# Shaping a nanobody against 8-oxo-dGTP diphosphatase

8-oxo-dGTP diphosphatase is an enzyme that breaks down an oxidized nucleotide before it can be built into DNA. The site considered here combines a glycine-containing loop with hydrophobic side chains from nearby strands and the start of a helix.

The target sequence: MGTIRVVCGVIFNEGRILLCRRKPEKSLGGYWEFPGGKIEVGETEEESLYRELQEELGIRVEIERYFKSVVHDYDGFTIELIAYICRSGQSVCVLTDHDEYQWVDKSELLNWKLAPADVPIANELCFMEQKMREG

The starting binder, a 120-residue nanobody: QLQLVESGGGLVQAGGSLRLSCTASGFADRMGWFRQGPGKEREFVASIYSDDGYTYYADSVKGRFTISRDNAKNTLYLQMNSLKSEDTAVYYCAAERISEAYLTDDRQYWGKGTRVTVSS

Modelled complex:
Amino acid sequence: MGTIRVVCGVIFNEGRILLCRRKPEKSLGGYWEFPGGKIEVGETEEESLYRELQEELGIRVEIERYFKSVVHDYDGFTIELIAYICRSGQSVCVLTDHDEYQWVDKSELLNWKLAPADVPIANELCFMEQKMREG
Amino acid sequence: QLQLVESGGGLVQAGGSLRLSCTASGFADRMGWFRQGPGKEREFVASIYSDDGYTYYADSVKGRFTISRDNAKNTLYLQMNSLKSEDTAVYYCAAERISEAYLTDDRQYWGKGTRVTVSS
Repeated sequence: MGTIRVVCGVIFNEGRILLCRRKPEKSLGGYWEFPGGKIEVGETEEESLYRELQEELGIRVEIERYFKSVVHDYDGFTIELIAYICRSGQSVCVLTDHDEYQWVDKSELLNWKLAPADVPIANELCFMEQKMREG
Repeated sequence: QLQLVESGGGLVQAGGSLRLSCTASGFADRMGWFRQGPGKEREFVASIYSDDGYTYYADSVKGRFTISRDNAKNTLYLQMNSLKSEDTAVYYCAAERISEAYLTDDRQYWGKGTRVTVSS
């Protein structure tokens, strides 16, 4: 049995969080997610996140801190989704694996059709004390 | 391993209708249709999730095609109305299970396809 390690960014811009919708033709198509991807051999978690966000969205972020890891057990393997708090001052430049994006109020994250692995991350964000109230 | 068998393809005049079926040998969390027209790359047509019935359609078929499934029979349907010559293609049934979807970005299971020809 193996563990697949996936990193994602909880990316803040003016108090809102970026969600991206996976292209319908891809696996989990139509689910919304925090953008990221699989950690490749020889990469740190932060190196993977920088690479994935550049490749998928064409953005550079400031990784602020580790947030949460979520473990999902499936028949025959385990998924570890590792979330980092990030900040960005720029708009999404490209979409490669996604067909839409939205900047979402954290209180409304659970109103979106989130990929199953992302739901626990969104749950914890909804209870997180807001860092900036005036946005 | 999941086996998918399509049926319902054929020759139809422009403006006509066809209904495609796909029977799966077991449960799938998501099923959908792709098509490949002459000299073109395979493209997404529509998909549906088994748990909540959430559907997606390619822009080129939205409003003309309706996807549905019968979970008890593991059967997927595509109702194609107002057919156009550009809908001519081999239509492929595709399926995935959520547990396997995290292993790859592509669909895991494909049928052999059913031919649809729309004549003018």

Residues are numbered sequentially along each chain, with no antibody numbering scheme. Every structure and outcome here comes from prediction rather than measurement.

At the start, binder residues Arg30, Tyr49, Tyr56, Glu96 and Ala101 hydrogen-bond to the target stretch from Pro24 to Gly30. The binder's Tyr102 and Leu103 meet the hydrophobic surface, and its Asp52 forms a salt bridge with target Lys113. Each mutant is made from the best binder so far, the working design, and compared with it. Mutations are always in the binder.

## Arg107 to Lys

The predicted interface with Arg107 to Lys is about as good as that of the working design. Neither side chain makes a lasting contact, so exchanging one flexible cation for another seems to matter little, although binder Ala101 loses its backbone hydrogen bond to target Ser27. The mutation is not kept.

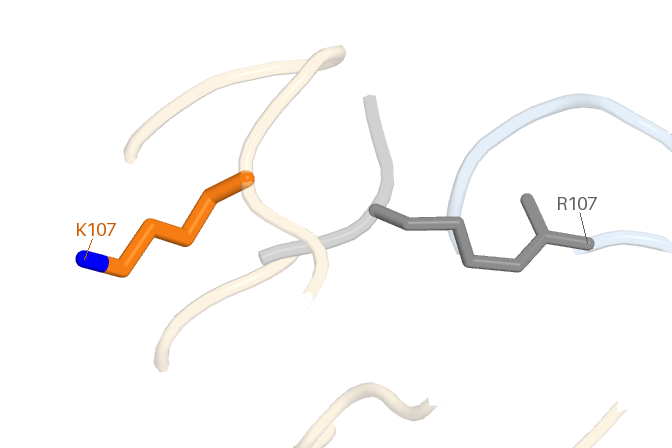
Arg107 to Lys, with the old binder laid onto the new pose, the old side chain gray and the new one orange; target residues, blue in the close-ups, are too distant to appear here. These views use one predicted model apiece and draw its polar contacts as dashes; the text follows the consensus of the predictions, so the two can differ.

## Ala101 to Thr

Judged against the working design, Ala101 to Thr confers diminished predicted binding. Alanine rests against target Leu28 while its backbone hydrogen-bonds to target Ser27. A branched side chain may crowd this close approach, but the mutant cannot be placed reliably enough to tell. Alanine stays.

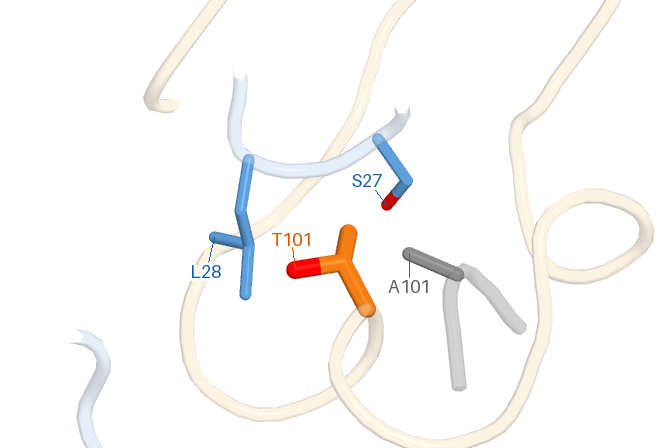
Ala101 to Thr beside target Ser27 and Leu28.

## Tyr102 to Phe

The Tyr102 to Phe mutant's modelled grip is looser than before. Tyrosine lies among target Leu28, Tyr74, Ile79 and Ala117, and hydrogen-bonds to the Ala117 backbone. Phenylalanine keeps the ring but lacks the hydroxyl, so losing that bond is a plausible cause, though the mutant's pose is uncertain. Tyrosine is retained.

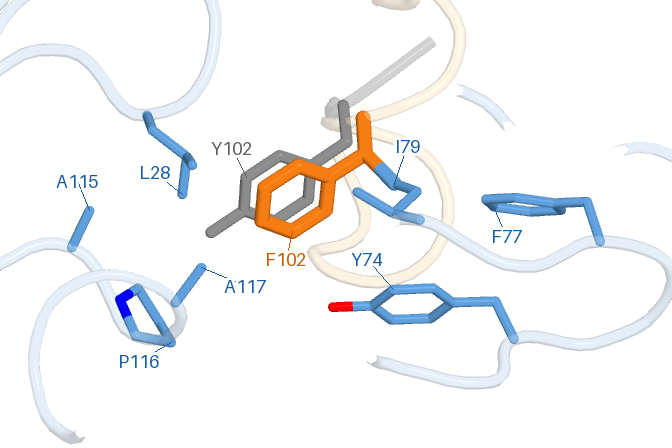
Tyr102 to Phe among target residues including Leu28, Tyr74, Ile79 and Ala117.

## Tyr102 to Val

Modelling says Tyr102 to Val greatly weakens the interface. No dependable pose emerges, but valine lacks both the hydroxyl and the ring that spans target Leu28, Tyr74 and Ile79. The larger penalty than with phenylalanine suggests that the ring contributes in its own right. The working design is unchanged.

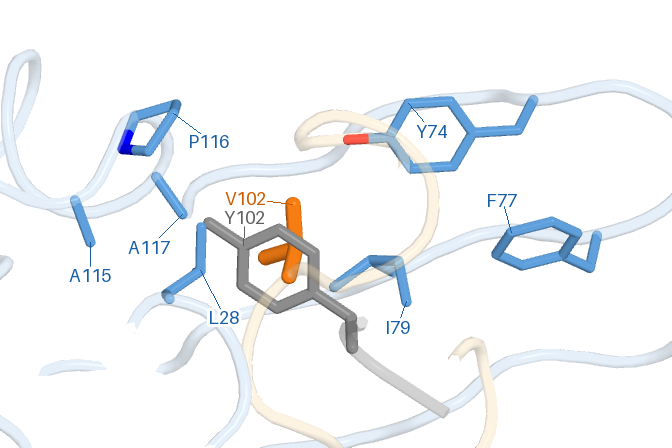
Tyr102 to Val among target residues including Leu28, Tyr74, Ile79 and Ala117.

## Arg30 to Tyr

After Arg30 to Tyr, the binder is expected to show a large loss in affinity. Arginine hydrogen-bonds to the backbone of target Pro24 and Lys26 and lies against target Gly29. Its flexible chain and multiple donors suit a loop's exposed carbonyls, where a rigid ring may fit poorly. The mutant's placement is too uncertain to confirm this, and arginine stays.

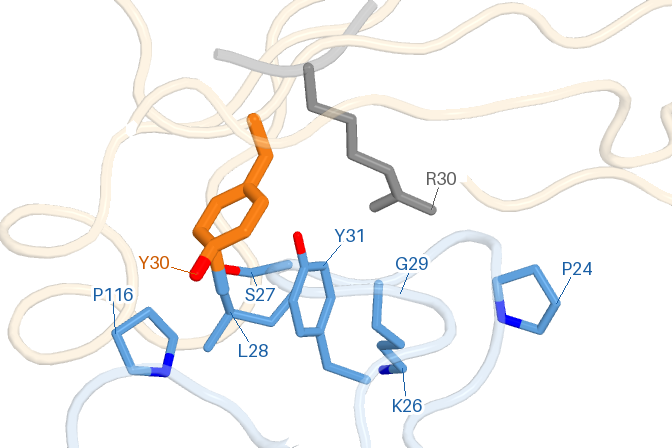
Arg30 to Tyr by the target loop containing Pro24, Lys26 and Gly29.

## Glu96 to Arg

The computed interface with Glu96 to Arg is far worse than that of the working design. Glutamate sits against target Ser27 and hydrogen-bonds to the backbone of target Leu28. Arginine is longer, oppositely charged and unable to accept a hydrogen bond through its side chain. Without a trustworthy pose, any of these could be responsible. Glutamate is kept.

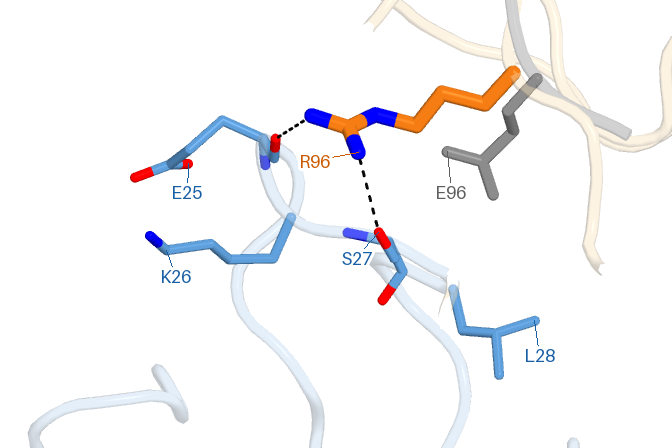
Glu96 to Arg beside target Glu25, Lys26, Ser27 and Leu28.

## Arg107 to Trp

Compared with the working design, Arg107 to Trp confers improved predicted binding. Where arginine has no stable partner, tryptophan hydrogen-bonds to the backbone of target Glu25, perhaps because its rigid indole holds a donor in place. Binder Arg30 also gains a bond to the backbone of target Gly29, and binder Tyr49 now meets target Lys113. Trp107 joins the working design.

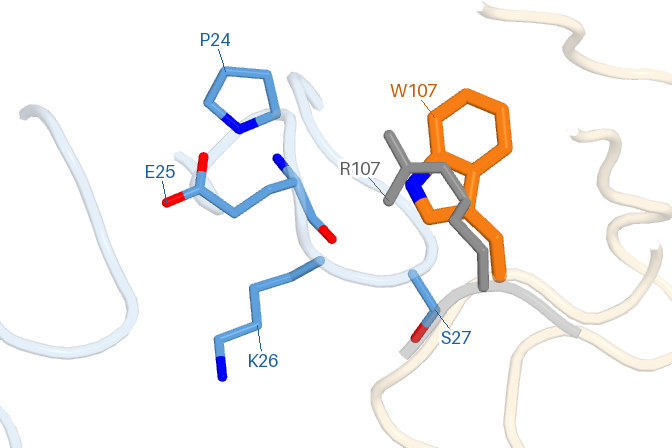
Arg107 to Trp beside target Pro24, Glu25, Lys26 and Ser27.

## Arg30 to Lys

The Arg30 to Lys mutant has a looser predicted hold on the target. Arginine now bonds to the target backbone at Pro24, Lys26 and Gly29, whereas lysine reaches only Lys26. Positive charge alone apparently cannot replace arginine's broad spread of donors. The mutation is dropped.

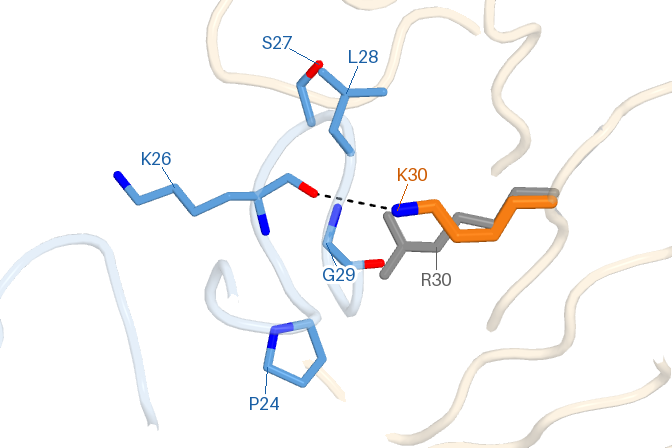
Arg30 to Lys by the target loop containing Pro24, Lys26 and Gly29.

## Trp107 to Asp

In the model, Trp107 to Asp weakens the interface. The short carboxylate finds no steady partner, so the bond to the target Glu25 backbone disappears, along with the one from binder Arg30 to target Gly29. Both arrived with tryptophan, which supports the idea that it helps seat this loop. Trp107 remains.

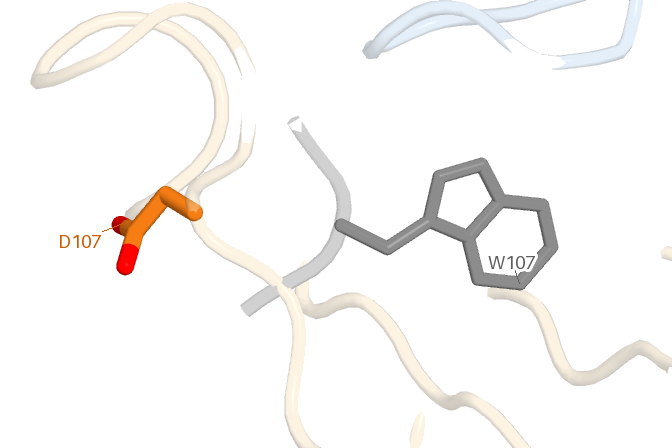
Trp107 to Asp, with the old binder laid onto the new pose and no target residue near enough to draw.

## Ile98 to Leu

After Ile98 to Leu, predicted affinity is about level with the working design. Isoleucine touches target Leu28, Tyr31 and Pro116, while leucine keeps only Tyr31. The thinner contact list does not explain the tie, though a hydrophobic side chain of this size may be enough. Isoleucine stays.

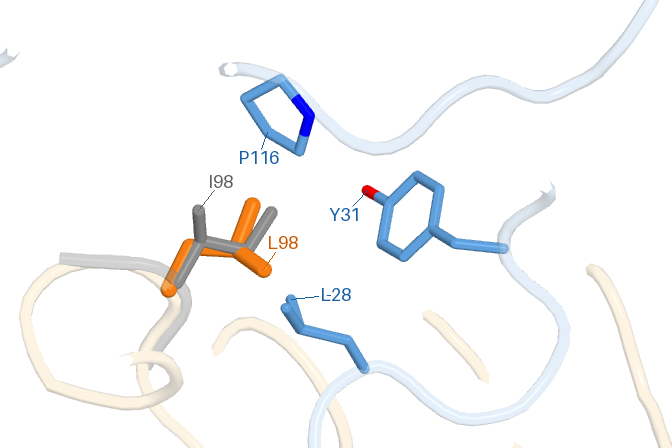
Ile98 to Leu with target Leu28, Tyr31 and Pro116.

## Tyr54 to Asn

The modelled interface with Tyr54 to Asn roughly equals that of the working design. Tyrosine has no persistent contact at this stage, and asparagine only grazes target Lys113, so there seems little to lose. Binder Tyr56 gives up its bond to the target Gly30 backbone without evident cost. The mutation is not carried forward.

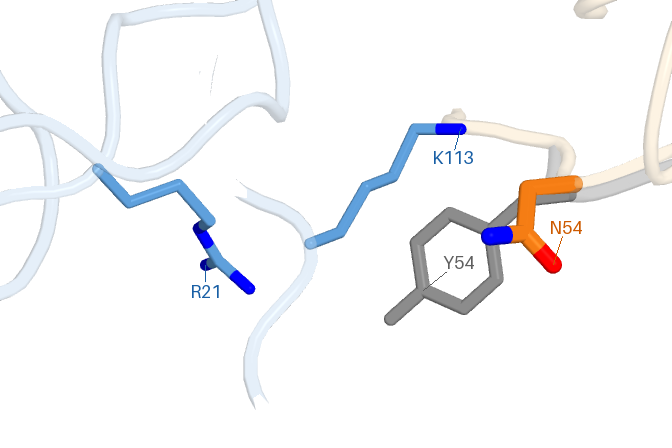
Tyr54 to Asn near target Arg21 and Lys113.

## Glu96 to Tyr and Glu100 to Ile

Together, Glu96 to Tyr and Glu100 to Ile confer weaker predicted binding than the working design. Tyr96 preserves the contact with target Ser27 and the bond to the target Leu28 backbone. Ile100 brushes target Phe77, where glutamate had no regular contact.

Elsewhere, binder Leu103 gains packing against target Ile4 and binder Asp105 forms a salt bridge with target Lys26, but binder Arg30 loses its bond to target Gly29. These mixed changes do not clearly explain the decline, and neither mutation can be blamed alone. Both are set aside.

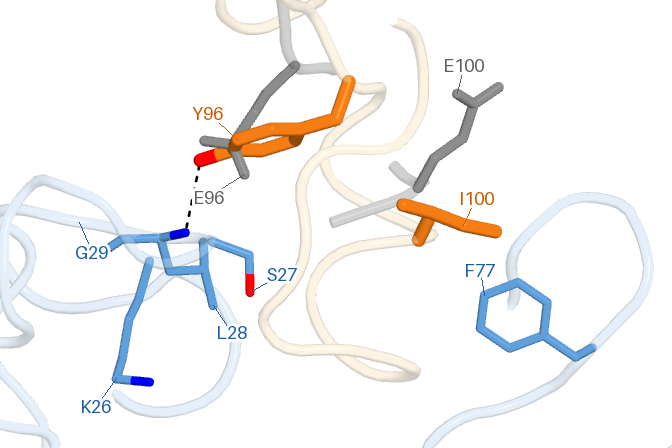
Glu96 to Tyr and Glu100 to Ile with target Lys26 through Gly29 and Phe77.

## Tyr56 to Asn

The Tyr56 to Asn mutant's computed grip is about as tight as before. Asparagine still touches target Pro24 but loses tyrosine's packing and backbone hydrogen bond at target Gly30. Binder Tyr54 takes over both interactions, which may compensate, while binder Tyr49 loses contact with target Lys113. The working design stands.

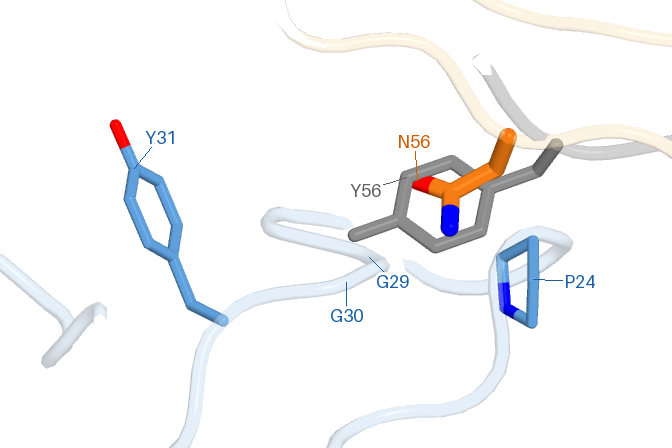
Tyr56 to Asn with target Pro24, Gly29, Gly30 and Tyr31.

## Arg30 to Thr and Ser99 to Ala

Modelling says Arg30 to Thr with Ser99 to Ala leaves the interface about as strong. Threonine retains none of arginine's loop contacts, while alanine rests against target Tyr74 just as serine does. Binder Tyr56 gains contact with target Arg21, and binder Trp107 adds a bond to the target Lys26 backbone.

Those gains may offset the loss, and a small neutral residue at position 30 may simply stay out of the loop's way. The two mutations' effects cannot be separated, and neither is kept.

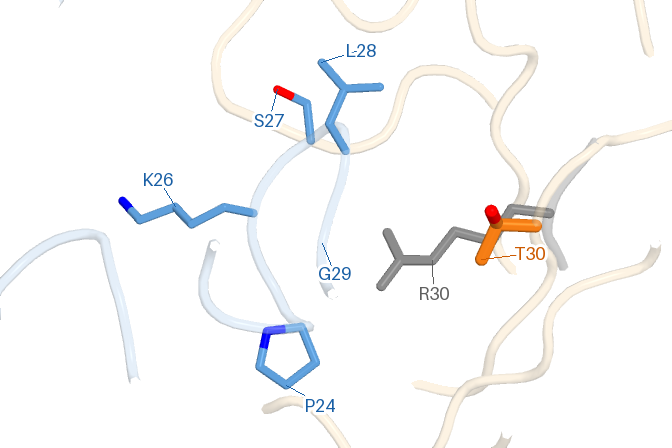
Arg30 to Thr by the target loop containing Pro24, Lys26 and Gly29.

## Arg30 to Glu

After Arg30 to Glu, expected affinity falls sharply. Glutamate only skims target Pro24 and Gly29 and makes none of arginine's hydrogen bonds. Binder Tyr56 also lets go of target Gly30, and binder Tyr49 of target Lys113. New bonds from binder Glu96 to target Ser27 and from binder Trp107 to the target Lys26 backbone do not make up for this.

Since the threonine-containing mutant tolerates losing arginine's bonds, the added problem is probably a negative charge near backbone carbonyls. Arginine stays.

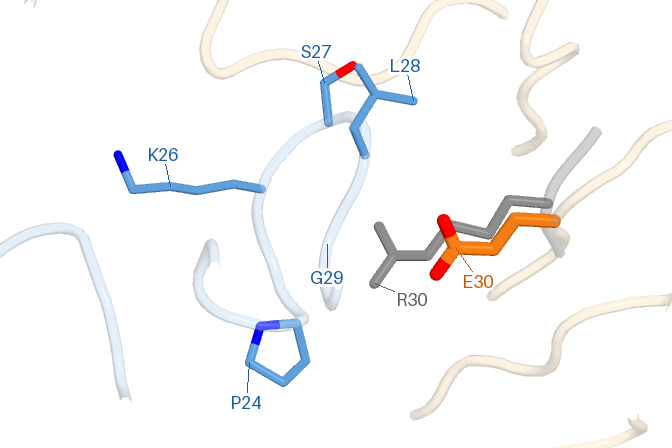
Arg30 to Glu by the target loop containing Pro24, Lys26 and Gly29.

## Tyr56 to Ile

The predicted interface with Tyr56 to Ile is better than that of the working design. Isoleucine keeps the contact with target Pro24 and gives up those with target Gly30, against which binder Tyr54 now settles. Binder Tyr49 leaves target Lys113, and binder Asp105 comes close to the similarly charged target Asp97.

The contacts alone do not explain the gain. Asparagine also touches target Pro24 without benefit, so a compact hydrophobic group may suit the proline ring better. Ile56 enters the working design.

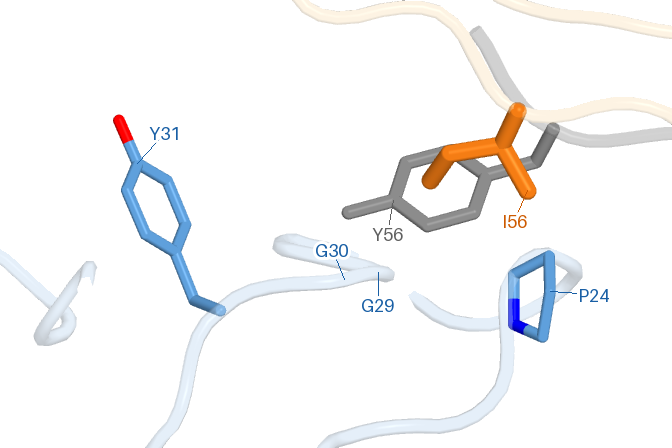
Tyr56 to Ile with target Pro24, Gly29, Gly30 and Tyr31.

## Thr104 to Ser

Judged against the working design, Thr104 to Ser confers no appreciable change in predicted binding. Both residues hydrogen-bond to target Ser27 through their own backbone, so threonine's extra methyl appears dispensable. The working design is left as it is.

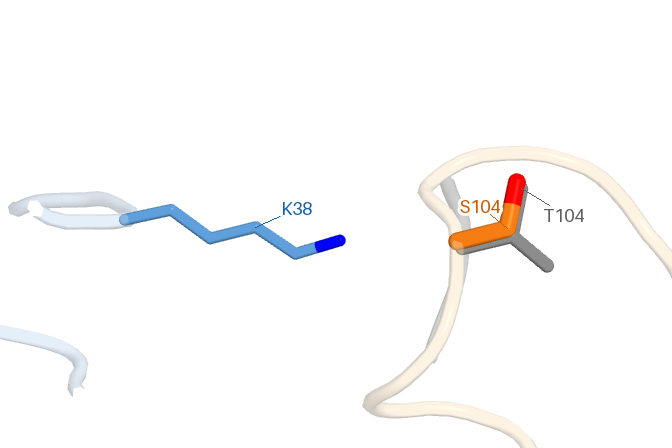
Thr104 to Ser near target Lys38.

## Ser99 to Pro and Thr104 to Ser

With Ser99 to Pro and Thr104 to Ser, the modelled grip is tighter than before. Serine at 99 touches target Tyr74, while proline touches both Tyr74 and Phe77. Position 104 keeps its backbone bond to target Ser27.

Because Thr104 to Ser alone makes little difference, proline is the likelier source of the gain. Its nonpolar ring suits aromatic surfaces and may also stiffen the binder's loop. Both mutations are carried forward.

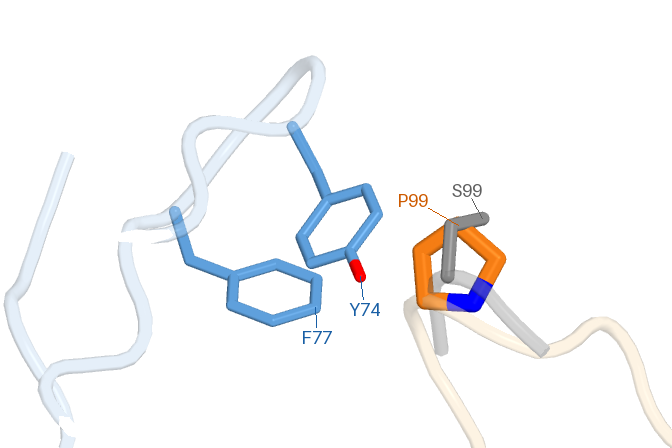
Ser99 to Pro beside target Tyr74 and Phe77.

## The resulting design

The best design overall combines Tyr56 to Ile, Ser99 to Pro, Thr104 to Ser and Arg107 to Trp. It ranks far above the start in the predictions, and its interface is modelled with confidence.

Its sequence: QLQLVESGGGLVQAGGSLRLSCTASGFADRMGWFRQGPGKEREFVASIYSDDGYTIYADSVKGRFTISRDNAKNTLYLQMNSLKSEDTAVYYCAAERIPEAYLSDDWQYWGKGTRVTVSS

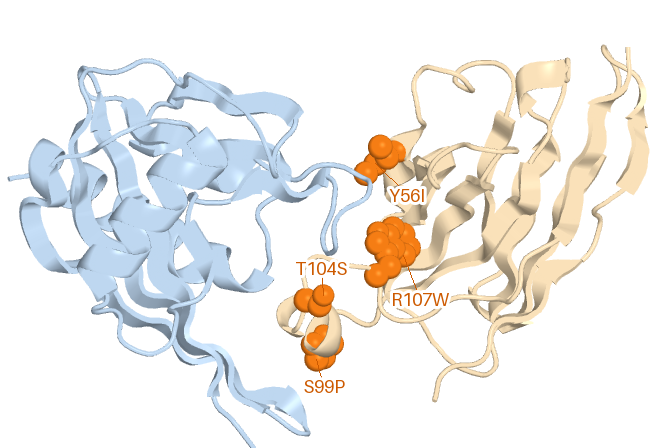
The whole final complex, with the target pale blue, the binder pale orange and the side chains that differ from the start as orange spheres.

## What this target wants from a binder

The predictions favor hydrogen bonds to the target backbone from Pro24 to Gly29, supplied by binder Arg30, Tyr49, Glu96 and Trp107. Position 107 does best with tryptophan rather than a charged side chain, and position 96 with glutamate. At position 30, arginine beats lysine and far outperforms tyrosine or glutamate, although threonine is tolerated alongside Ser99 to Ala.

They also favor well-fitted nonpolar groups around that loop: binder Ile56 against target Pro24, and binder Pro99 against target Tyr74 and Phe77. Binder Tyr102 appears to need both its ring, for packing against target Leu28 and Ile79, and its hydroxyl, for the target Ala117 backbone. Binder positions 54, 98 and 104 accept the replacements tried.

The changes the predictions most disfavor are tyrosine or glutamate at binder position 30, arginine at 96 and valine at 102. They also argue against enlarging binder Ala101 to threonine where it lies close to the target loop.